Engineer: The target is the head decoration protein from Hyphomicrobiales.

Target sequence: MTTQTMGARDEEFILAELDGALSRSNATLKLGENLAAGTVLEDDGAGKLIACSGDLNTAGDELVTPVAGILCRTTDATDADTDVAILDATSAVKDDLVVYPTESTAGGEKVAVVASLLALGIKVR

Starting nanobody, numbered sequentially along its chain: DVQLQASGGGSVQAGGSLRLSCVASQNIELILLMGWYRQVPGSQRERVALIAREDTAYAGSVEGRFTISRDNAKNSIYLQMNNLKPEDSAVYYCRAVRRGPYWGQGTQVTVSS

In silico complex, binder last:
């Protein structure tokens, strides 16, 4: 049992979700990631998840890689690919407990993430 | 297809205000991200402001002076432009980001010194 970090509590960011964990999926957090609960995730292109980069298209308004979901529990995958649960469907989350990608000087990354979350059915409140 | 109609441009002296409107042909609640862009002839379009539900982002050059908003009931977004400067002169376009290039026709904003 790994020691729990001093970050946000697991699942605290979730305000509402469908019964029976219908808003969640199982996924693989990629080797090398060490992420707090509430971190927004993207697919690395090979079916494993990493922290959302926030990289935007040329127009500056859409994520190059859409959001795959939000990490439900603080997870340390430093030494191995690690099975995780992600929130990826109809739900509501607390804005101040979601971990967004770092904003560039030009900005727009959070706005694009919020739109990508809405596309999954995840409302940010 | 989403059709966008921008209006509200015009001429104003520096320090003045204008409010741009953009009306969409479809329910904008289904259009998750919208925004305003501007272009001076010979330059690329510059992102001015974005809105996704309640979250907004602004270009540094307009932050504090411009406010983007949406009214889902009127299928519209707006750009309130205050304390206008000559460098704000451009054709302003609205855009809907939904699986394709949905742009409105531009509306000219001219700010004289």

Analyst: Every structure and binding effect we discuss is a computed prediction, and none is a measurement.

Engineer: Tell me whether Leu32Ile, in the binder's CDR1 loop, leaves predicted binding better or worse than with the parent sequence, our best design so far.

Analyst: Worse. Isoleucine is just as hydrophobic but branches closer to the backbone. Neither version has a reliable placement on the target, so contacts cannot explain the drop. We keep leucine.

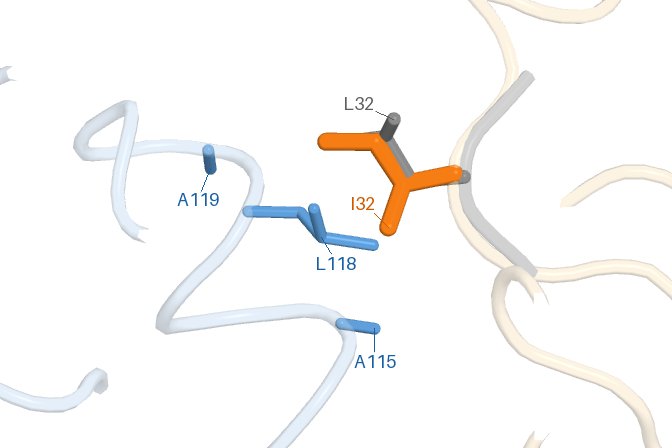
Leu32Ile near target Ala115, Leu118 and Ala119, with the old side chain gray, the new one orange and target residues blue, as in every close-up. Here and below, any dashes link polar atoms that lie close in one sampled model; the discussion ignores those that don't recur across predictions.

Engineer: Is Arg95Tyr, in CDR3, harmful or helpful to the complex?

Analyst: Harmful, the predictions say. An aromatic ring takes the place of a flexible, positively charged side chain. The binding position is uncertain before and after, and arginine stays.

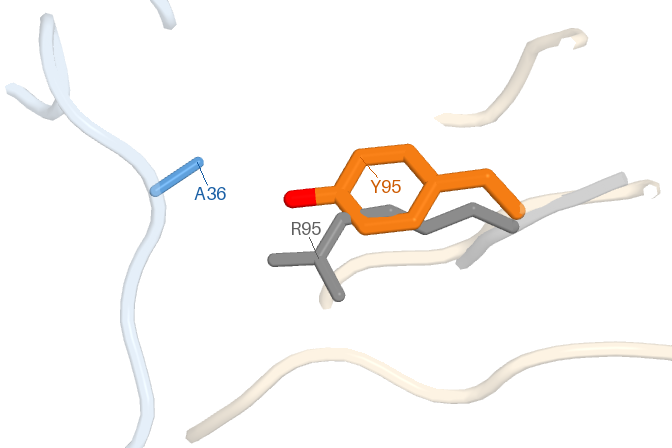
Arg95Tyr near target Ala36, with the parent laid onto the variant's pose.

Engineer: Is the interaction likely to be reinforced by Leu33Glu in CDR1?

Analyst: No, it is predicted to be undermined. A hydrophobic side chain becomes an acid, which is costly to bury, though neither model is settled enough to show whether that happens here.

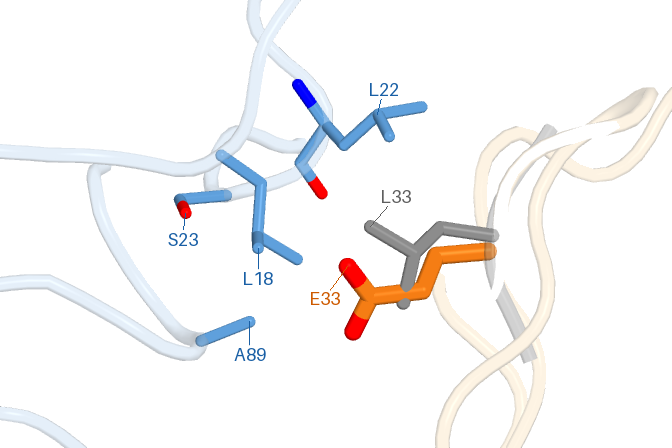
Leu33Glu near target Leu18, Leu22, Ser23 and Ala89, with the parent laid onto the variant's pose.

Engineer: After Leu50Val in CDR2, does the binder attach better than before?

Analyst: No, it is expected to attach less well. Valine is a carbon shorter and has less reach for packing, but there are no dependable contacts to compare.

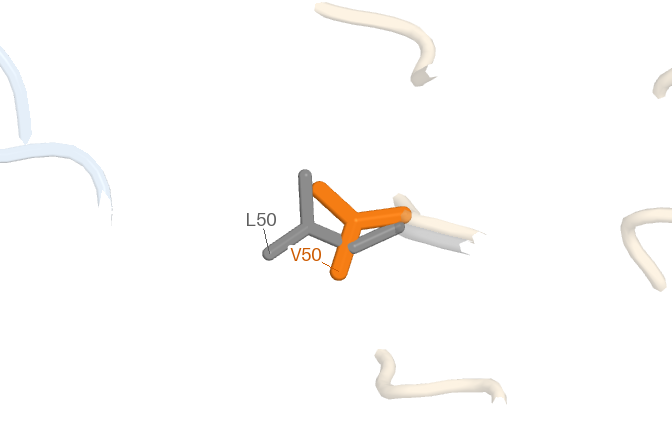
Leu50Val, with the parent laid onto the variant's pose and no target residue close enough to draw.

Engineer: How does Leu33Asp change affinity for the target?

Analyst: It probably lowers it, going by the prediction. The shorter acid fails to improve on leucine, just as glutamate does, and the binder's placement remains unresolved.

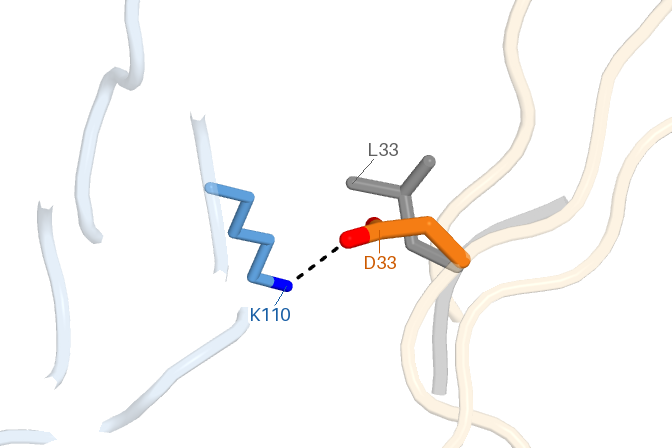
Leu33Asp near target Lys110, with the parent laid onto the variant's pose.

Engineer: Does Asp55Ile, in CDR2, weaken binding?

Analyst: No, predicted binding looks about unaffected. The parent has no trustworthy pose, whereas the new isoleucine rests against target Lys110, Val111 and Val114. A hydrophobic side chain suits two valines and the carbon stem of a lysine, yet the fit brings no clear overall gain, so the replacement is not carried forward.

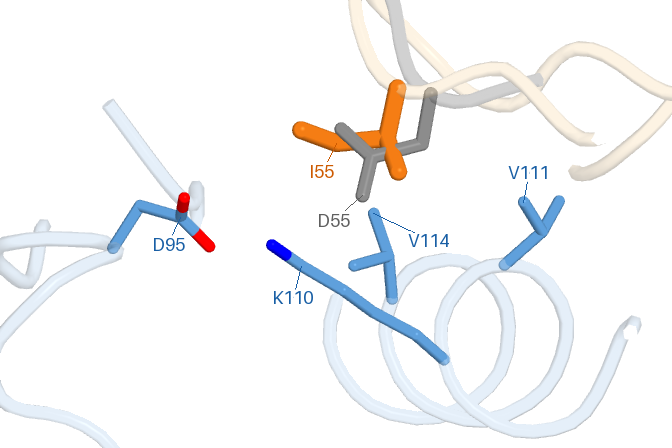
Asp55Ile near target Asp95, Lys110, Val111 and Val114.

Engineer: Tell me whether Leu32His leaves binding better or worse than with the parent sequence.

Analyst: Worse, as modelled. Both a polar ring and leucine's own isomer now fall short here, which suggests that leucine's shape matters. The poses are too uncertain to say why.

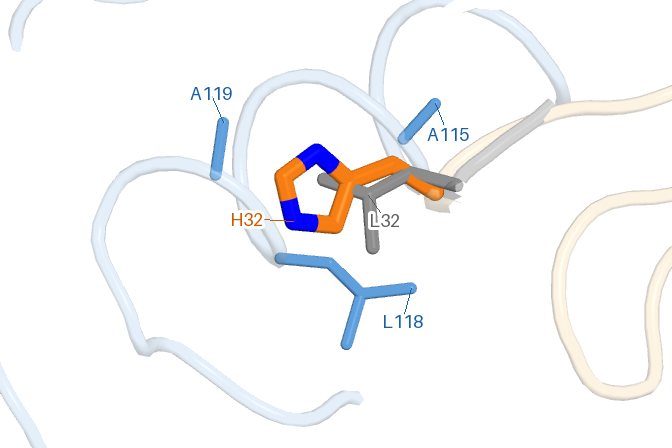
Leu32His near target Ala115, Leu118 and Ala119.

Engineer: Is Val97Tyr, in CDR3, harmful or helpful?

Analyst: It is predicted to be harmful. Tyrosine adds bulk and a hydroxyl group, but the binder still finds no well-defined site. Valine remains.

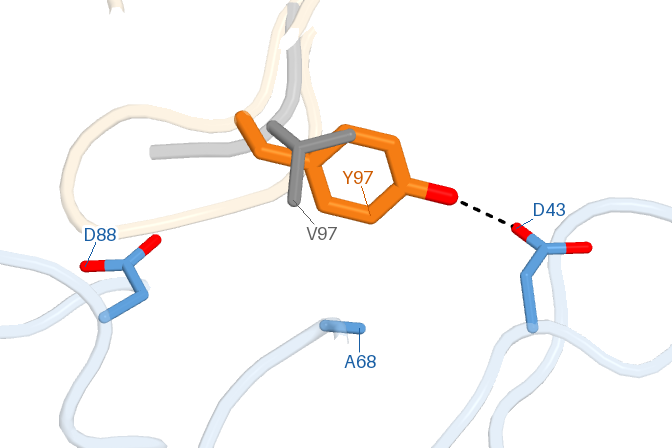
Val97Tyr near target Asp43, Ala68 and Asp88, with the parent laid onto the variant's pose.

Engineer: Is Leu33Arg likely to reinforce the interaction?

Analyst: No, the model suggests it undermines it. Charges of both signs fare worse than leucine, so I infer that this position prefers a hydrophobic side chain, although no reliable contacts back that up.

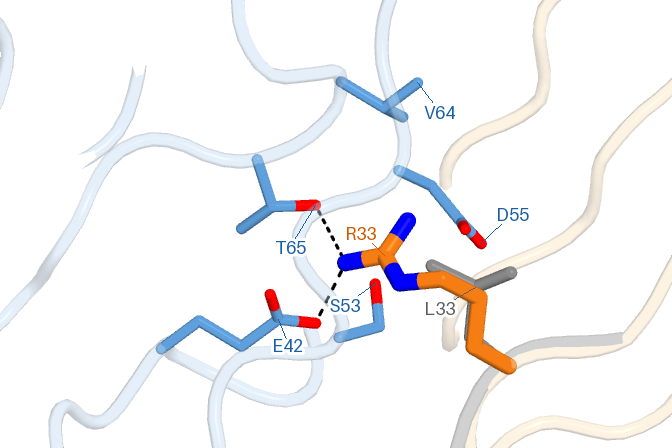
Leu33Arg near target Glu42, Ser53, Asp55, Val64 and Thr65, with the parent laid onto the variant's pose.

Engineer: Does the binder attach better after Leu50Phe?

Analyst: No, less well, by prediction. With valine too small and phenylalanine too bulky, size could be the issue, but the placements are too doubtful to confirm it.

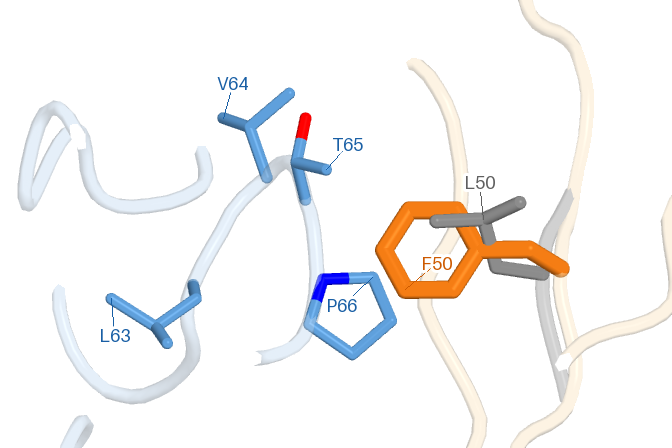
Leu50Phe near target Leu63, Val64, Thr65 and Pro66, with the parent laid onto the variant's pose.

Engineer: How does Val97Gln change affinity?

Analyst: It probably lowers the computed affinity. Like tyrosine, glutamine is longer and more polar than valine. Again, neither version docks convincingly enough to reveal a cause.

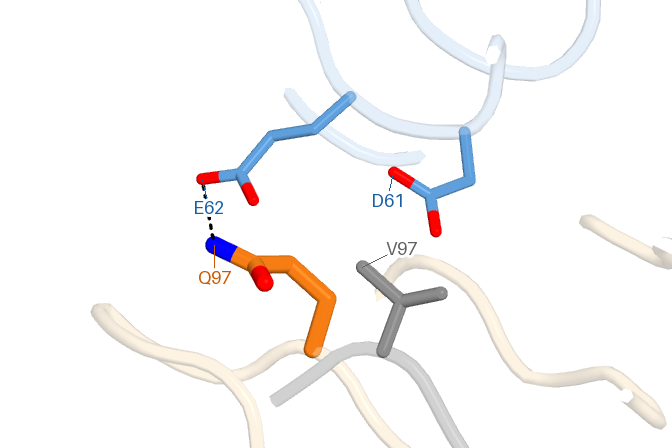
Val97Gln near target Asp61 and Glu62.

Engineer: Does Arg95His weaken binding?

Analyst: Yes, it is predicted to. Histidine is shorter and mostly neutral, so it shares with tyrosine the loss of a dependable positive charge. That may matter, though the poses remain ambiguous.

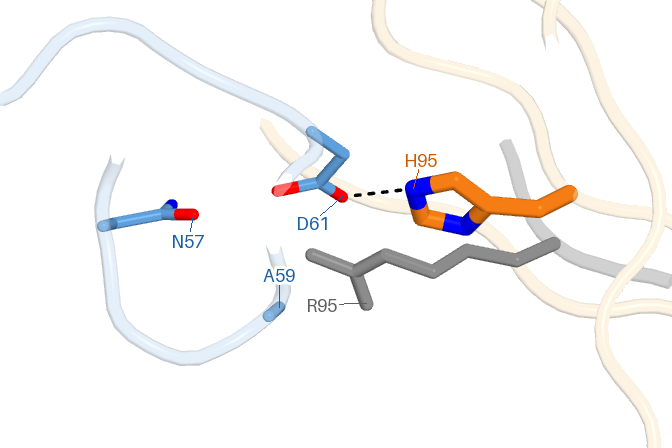
Arg95His near target Asn57, Ala59 and Asp61.

Engineer: Tell me whether Arg53Gln, in CDR2, leaves binding better or worse than with the parent sequence.

Analyst: Far better, the predictions indicate. With arginine the binder has no settled position. With glutamine it does, and Gln53 hydrogen-bonds to the backbone of target Val114, Ile122 and Val124 while packing against Val114, Leu118, Lys123 and Val124.

This is where a target helix lies beside a strand. A neutral amide can both donate and accept hydrogen bonds, which suits exposed backbone among hydrophobic side chains. Arginine is longer, only donates, and would bring positive charge near target Lys123, so it plausibly fits poorly. This variant becomes the parent sequence.

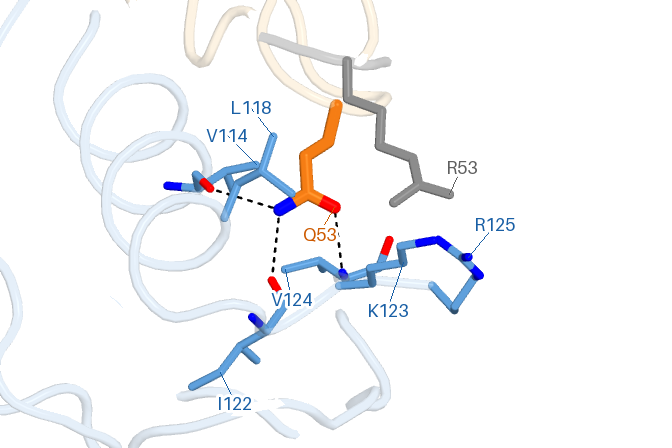
Arg53Gln near target Val114, Leu118, Ile122, Lys123, Val124 and Arg125.

Engineer: Is Arg99Ile, in CDR3, harmful or helpful?

Analyst: Harmful, as computed. Arg99 only grazes target Leu118 and Ala119, and isoleucine keeps no consistent contact at all. Elsewhere, binder Leu33 gains packing against target Val111, but binder Tyr37 loses its hydrogen bond to the backbone of target Ala59. Binder Asp55 also stops packing against target Lys110, and binder Arg95 loses its salt bridge to target Glu62.

I infer that a change at the rim can shift the wider interface. We keep Arg99.

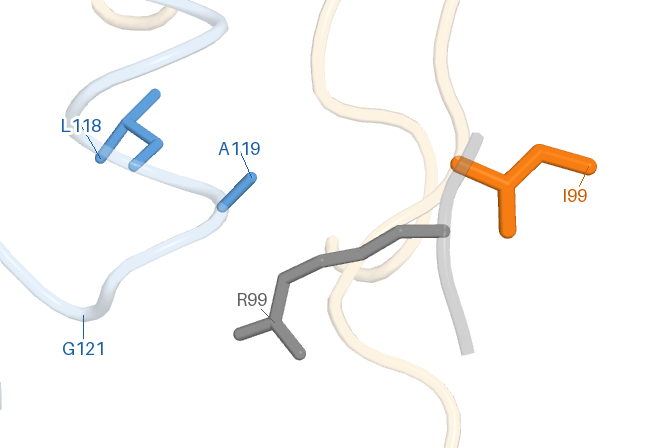
Arg99Ile near target Leu118, Ala119 and Gly121.

Engineer: Is the interaction likely to be reinforced by Gln53Asn?

Analyst: No, it is expected to be undermined. Asparagine keeps the backbone hydrogen bond to target Val124, but loses those to Val114 and Ile122 along with glutamine's packing. The salt bridge from binder Arg95 to target Glu62 goes too. The same amide on a shorter stem apparently cannot span the site, so Gln53 stays.

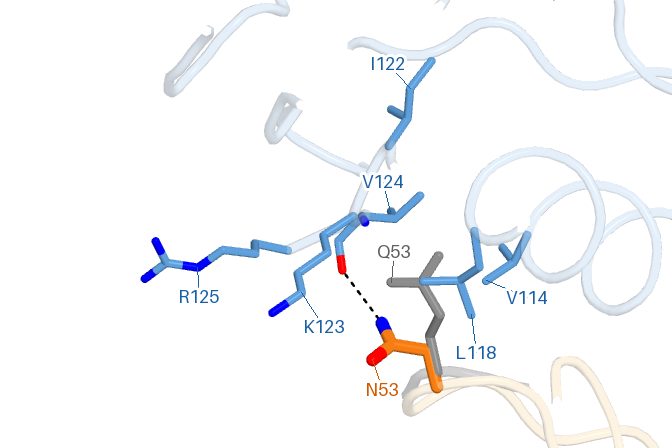
Gln53Asn near target Val114, Leu118, Ile122, Lys123, Val124 and Arg125.

Engineer: After Arg95Pro, does the binder attach better than before?

Analyst: No, it is predicted to attach far less well. In the parent sequence, Arg95 packs against target Asp61 and forms salt bridges with both Asp61 and Glu62. With proline, the binder no longer has a credible pose. Losing the charge that matches this acidic loop is a likely cause, consistent with the tyrosine and histidine trials, and proline may distort the binder's backbone as well.

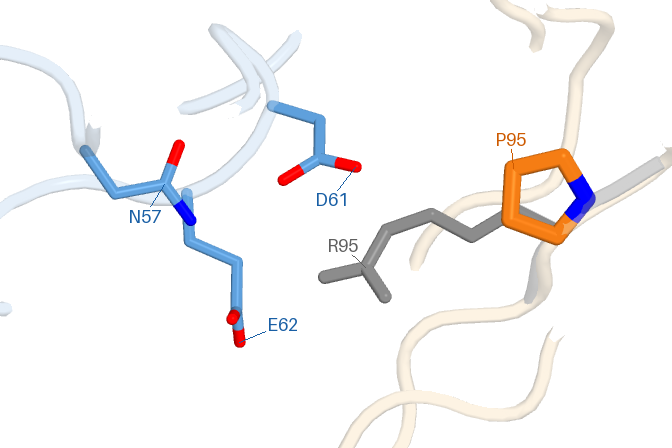
Arg95Pro near target Asn57, Asp61 and Glu62, with the variant laid onto the parent's pose.

Engineer: How does Leu50His change affinity?

Analyst: It probably lowers it, and the predicted drop is large. Leu50 nestles against target Asp61 and Val111, while histidine leaves the binder's position undefined. Taken with valine and phenylalanine, this suggests a spot that needs leucine's size and shape as well as its hydrophobicity. The parent sequence stands.

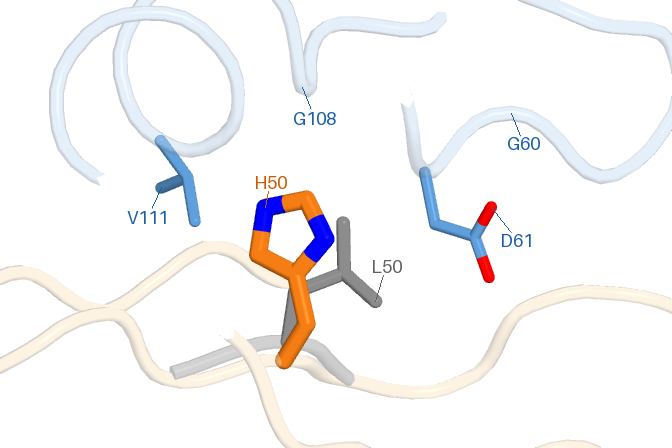
Leu50His near target Gly60, Asp61, Gly108 and Val111, with the variant laid onto the parent's pose.

Engineer: Does Pro101Ala, in CDR3, weaken binding?

Analyst: No, it is predicted to strengthen it greatly. Proline makes no lasting contact with the target, and alanine merely brushes target Glu62, so direct contacts do not explain the gain. Removing proline's ring frees the backbone and may let CDR3 settle more favorably, but that is an inference. The replacement is kept.

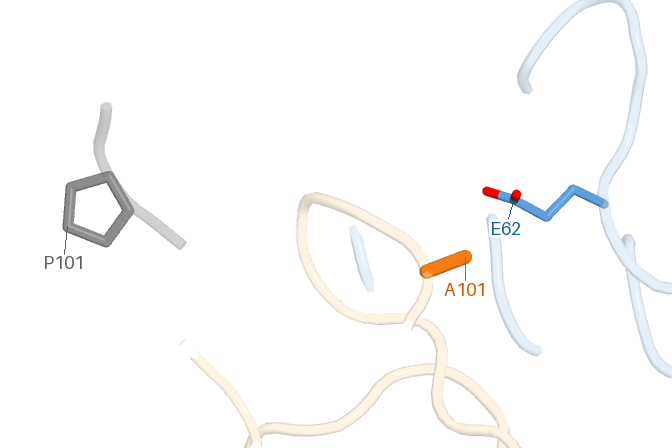
Pro101Ala near target Glu62, with the parent laid onto the variant's pose.

Engineer: Which design comes out best overall?

Analyst: The one carrying Arg53Gln and Pro101Ala. It is predicted to bind far better than the starting nanobody, and its interface is modelled with confidence.

Final sequence: DVQLQASGGGSVQAGGSLRLSCVASQNIELILLMGWYRQVPGSQRERVALIAQEDTAYAGSVEGRFTISRDNAKNSIYLQMNNLKPEDSAVYYCRAVRRGAYWGQGTQVTVSS

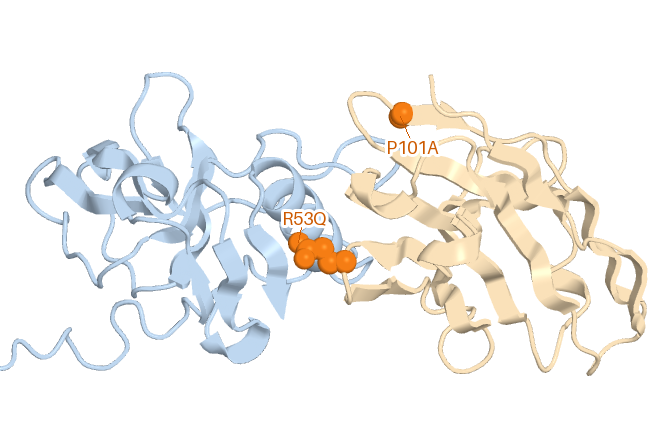
The whole final complex, with the target pale blue, the binder pale orange and the side chains that differ from the start as orange spheres.

Engineer: What does this target want from a binder?

Analyst: The predictions favor glutamine at binder position 53, with the reach to bond to the backbone of target Val114, Ile122 and Val124. They also favor arginine at binder position 95, facing the acidic pair Asp61 and Glu62 in a target loop. Two binder framework residues, untested in these trials, add to the polar contacts. Tyr37 hydrogen-bonds to target Asp61 and the Ala59 backbone, and Arg47 to the backbone of target Gly60, Ala106 and Gly107.

The target's helix is best met by aliphatic side chains. Binder Leu32 covers target Leu118 and Ala119, binder Leu33 lies against target Ala115 and Asp61, and binder Leu50 against target Val111 and Asp61. Binder Ala52 and Ala57 also pack on target Val111, while binder Val97 rests against target Glu62.

Binder position 55 looks more tolerant. Its aspartate pairs with target Lys110 but sits near the like charge of target Asp95, and isoleucine does about equally well in the starting design. At the edge of the interface, the predictions prefer Arg99 and Ala101 in the binder.

On the binder, they argue against arginine or asparagine at 53, losing the positive charge at 95, charged residues at 33, reshaping the leucines at 32 and 50, and longer polar side chains at 97. The evidence at 32, 33 and 97 is the least certain, because it comes from designs without a reliable pose.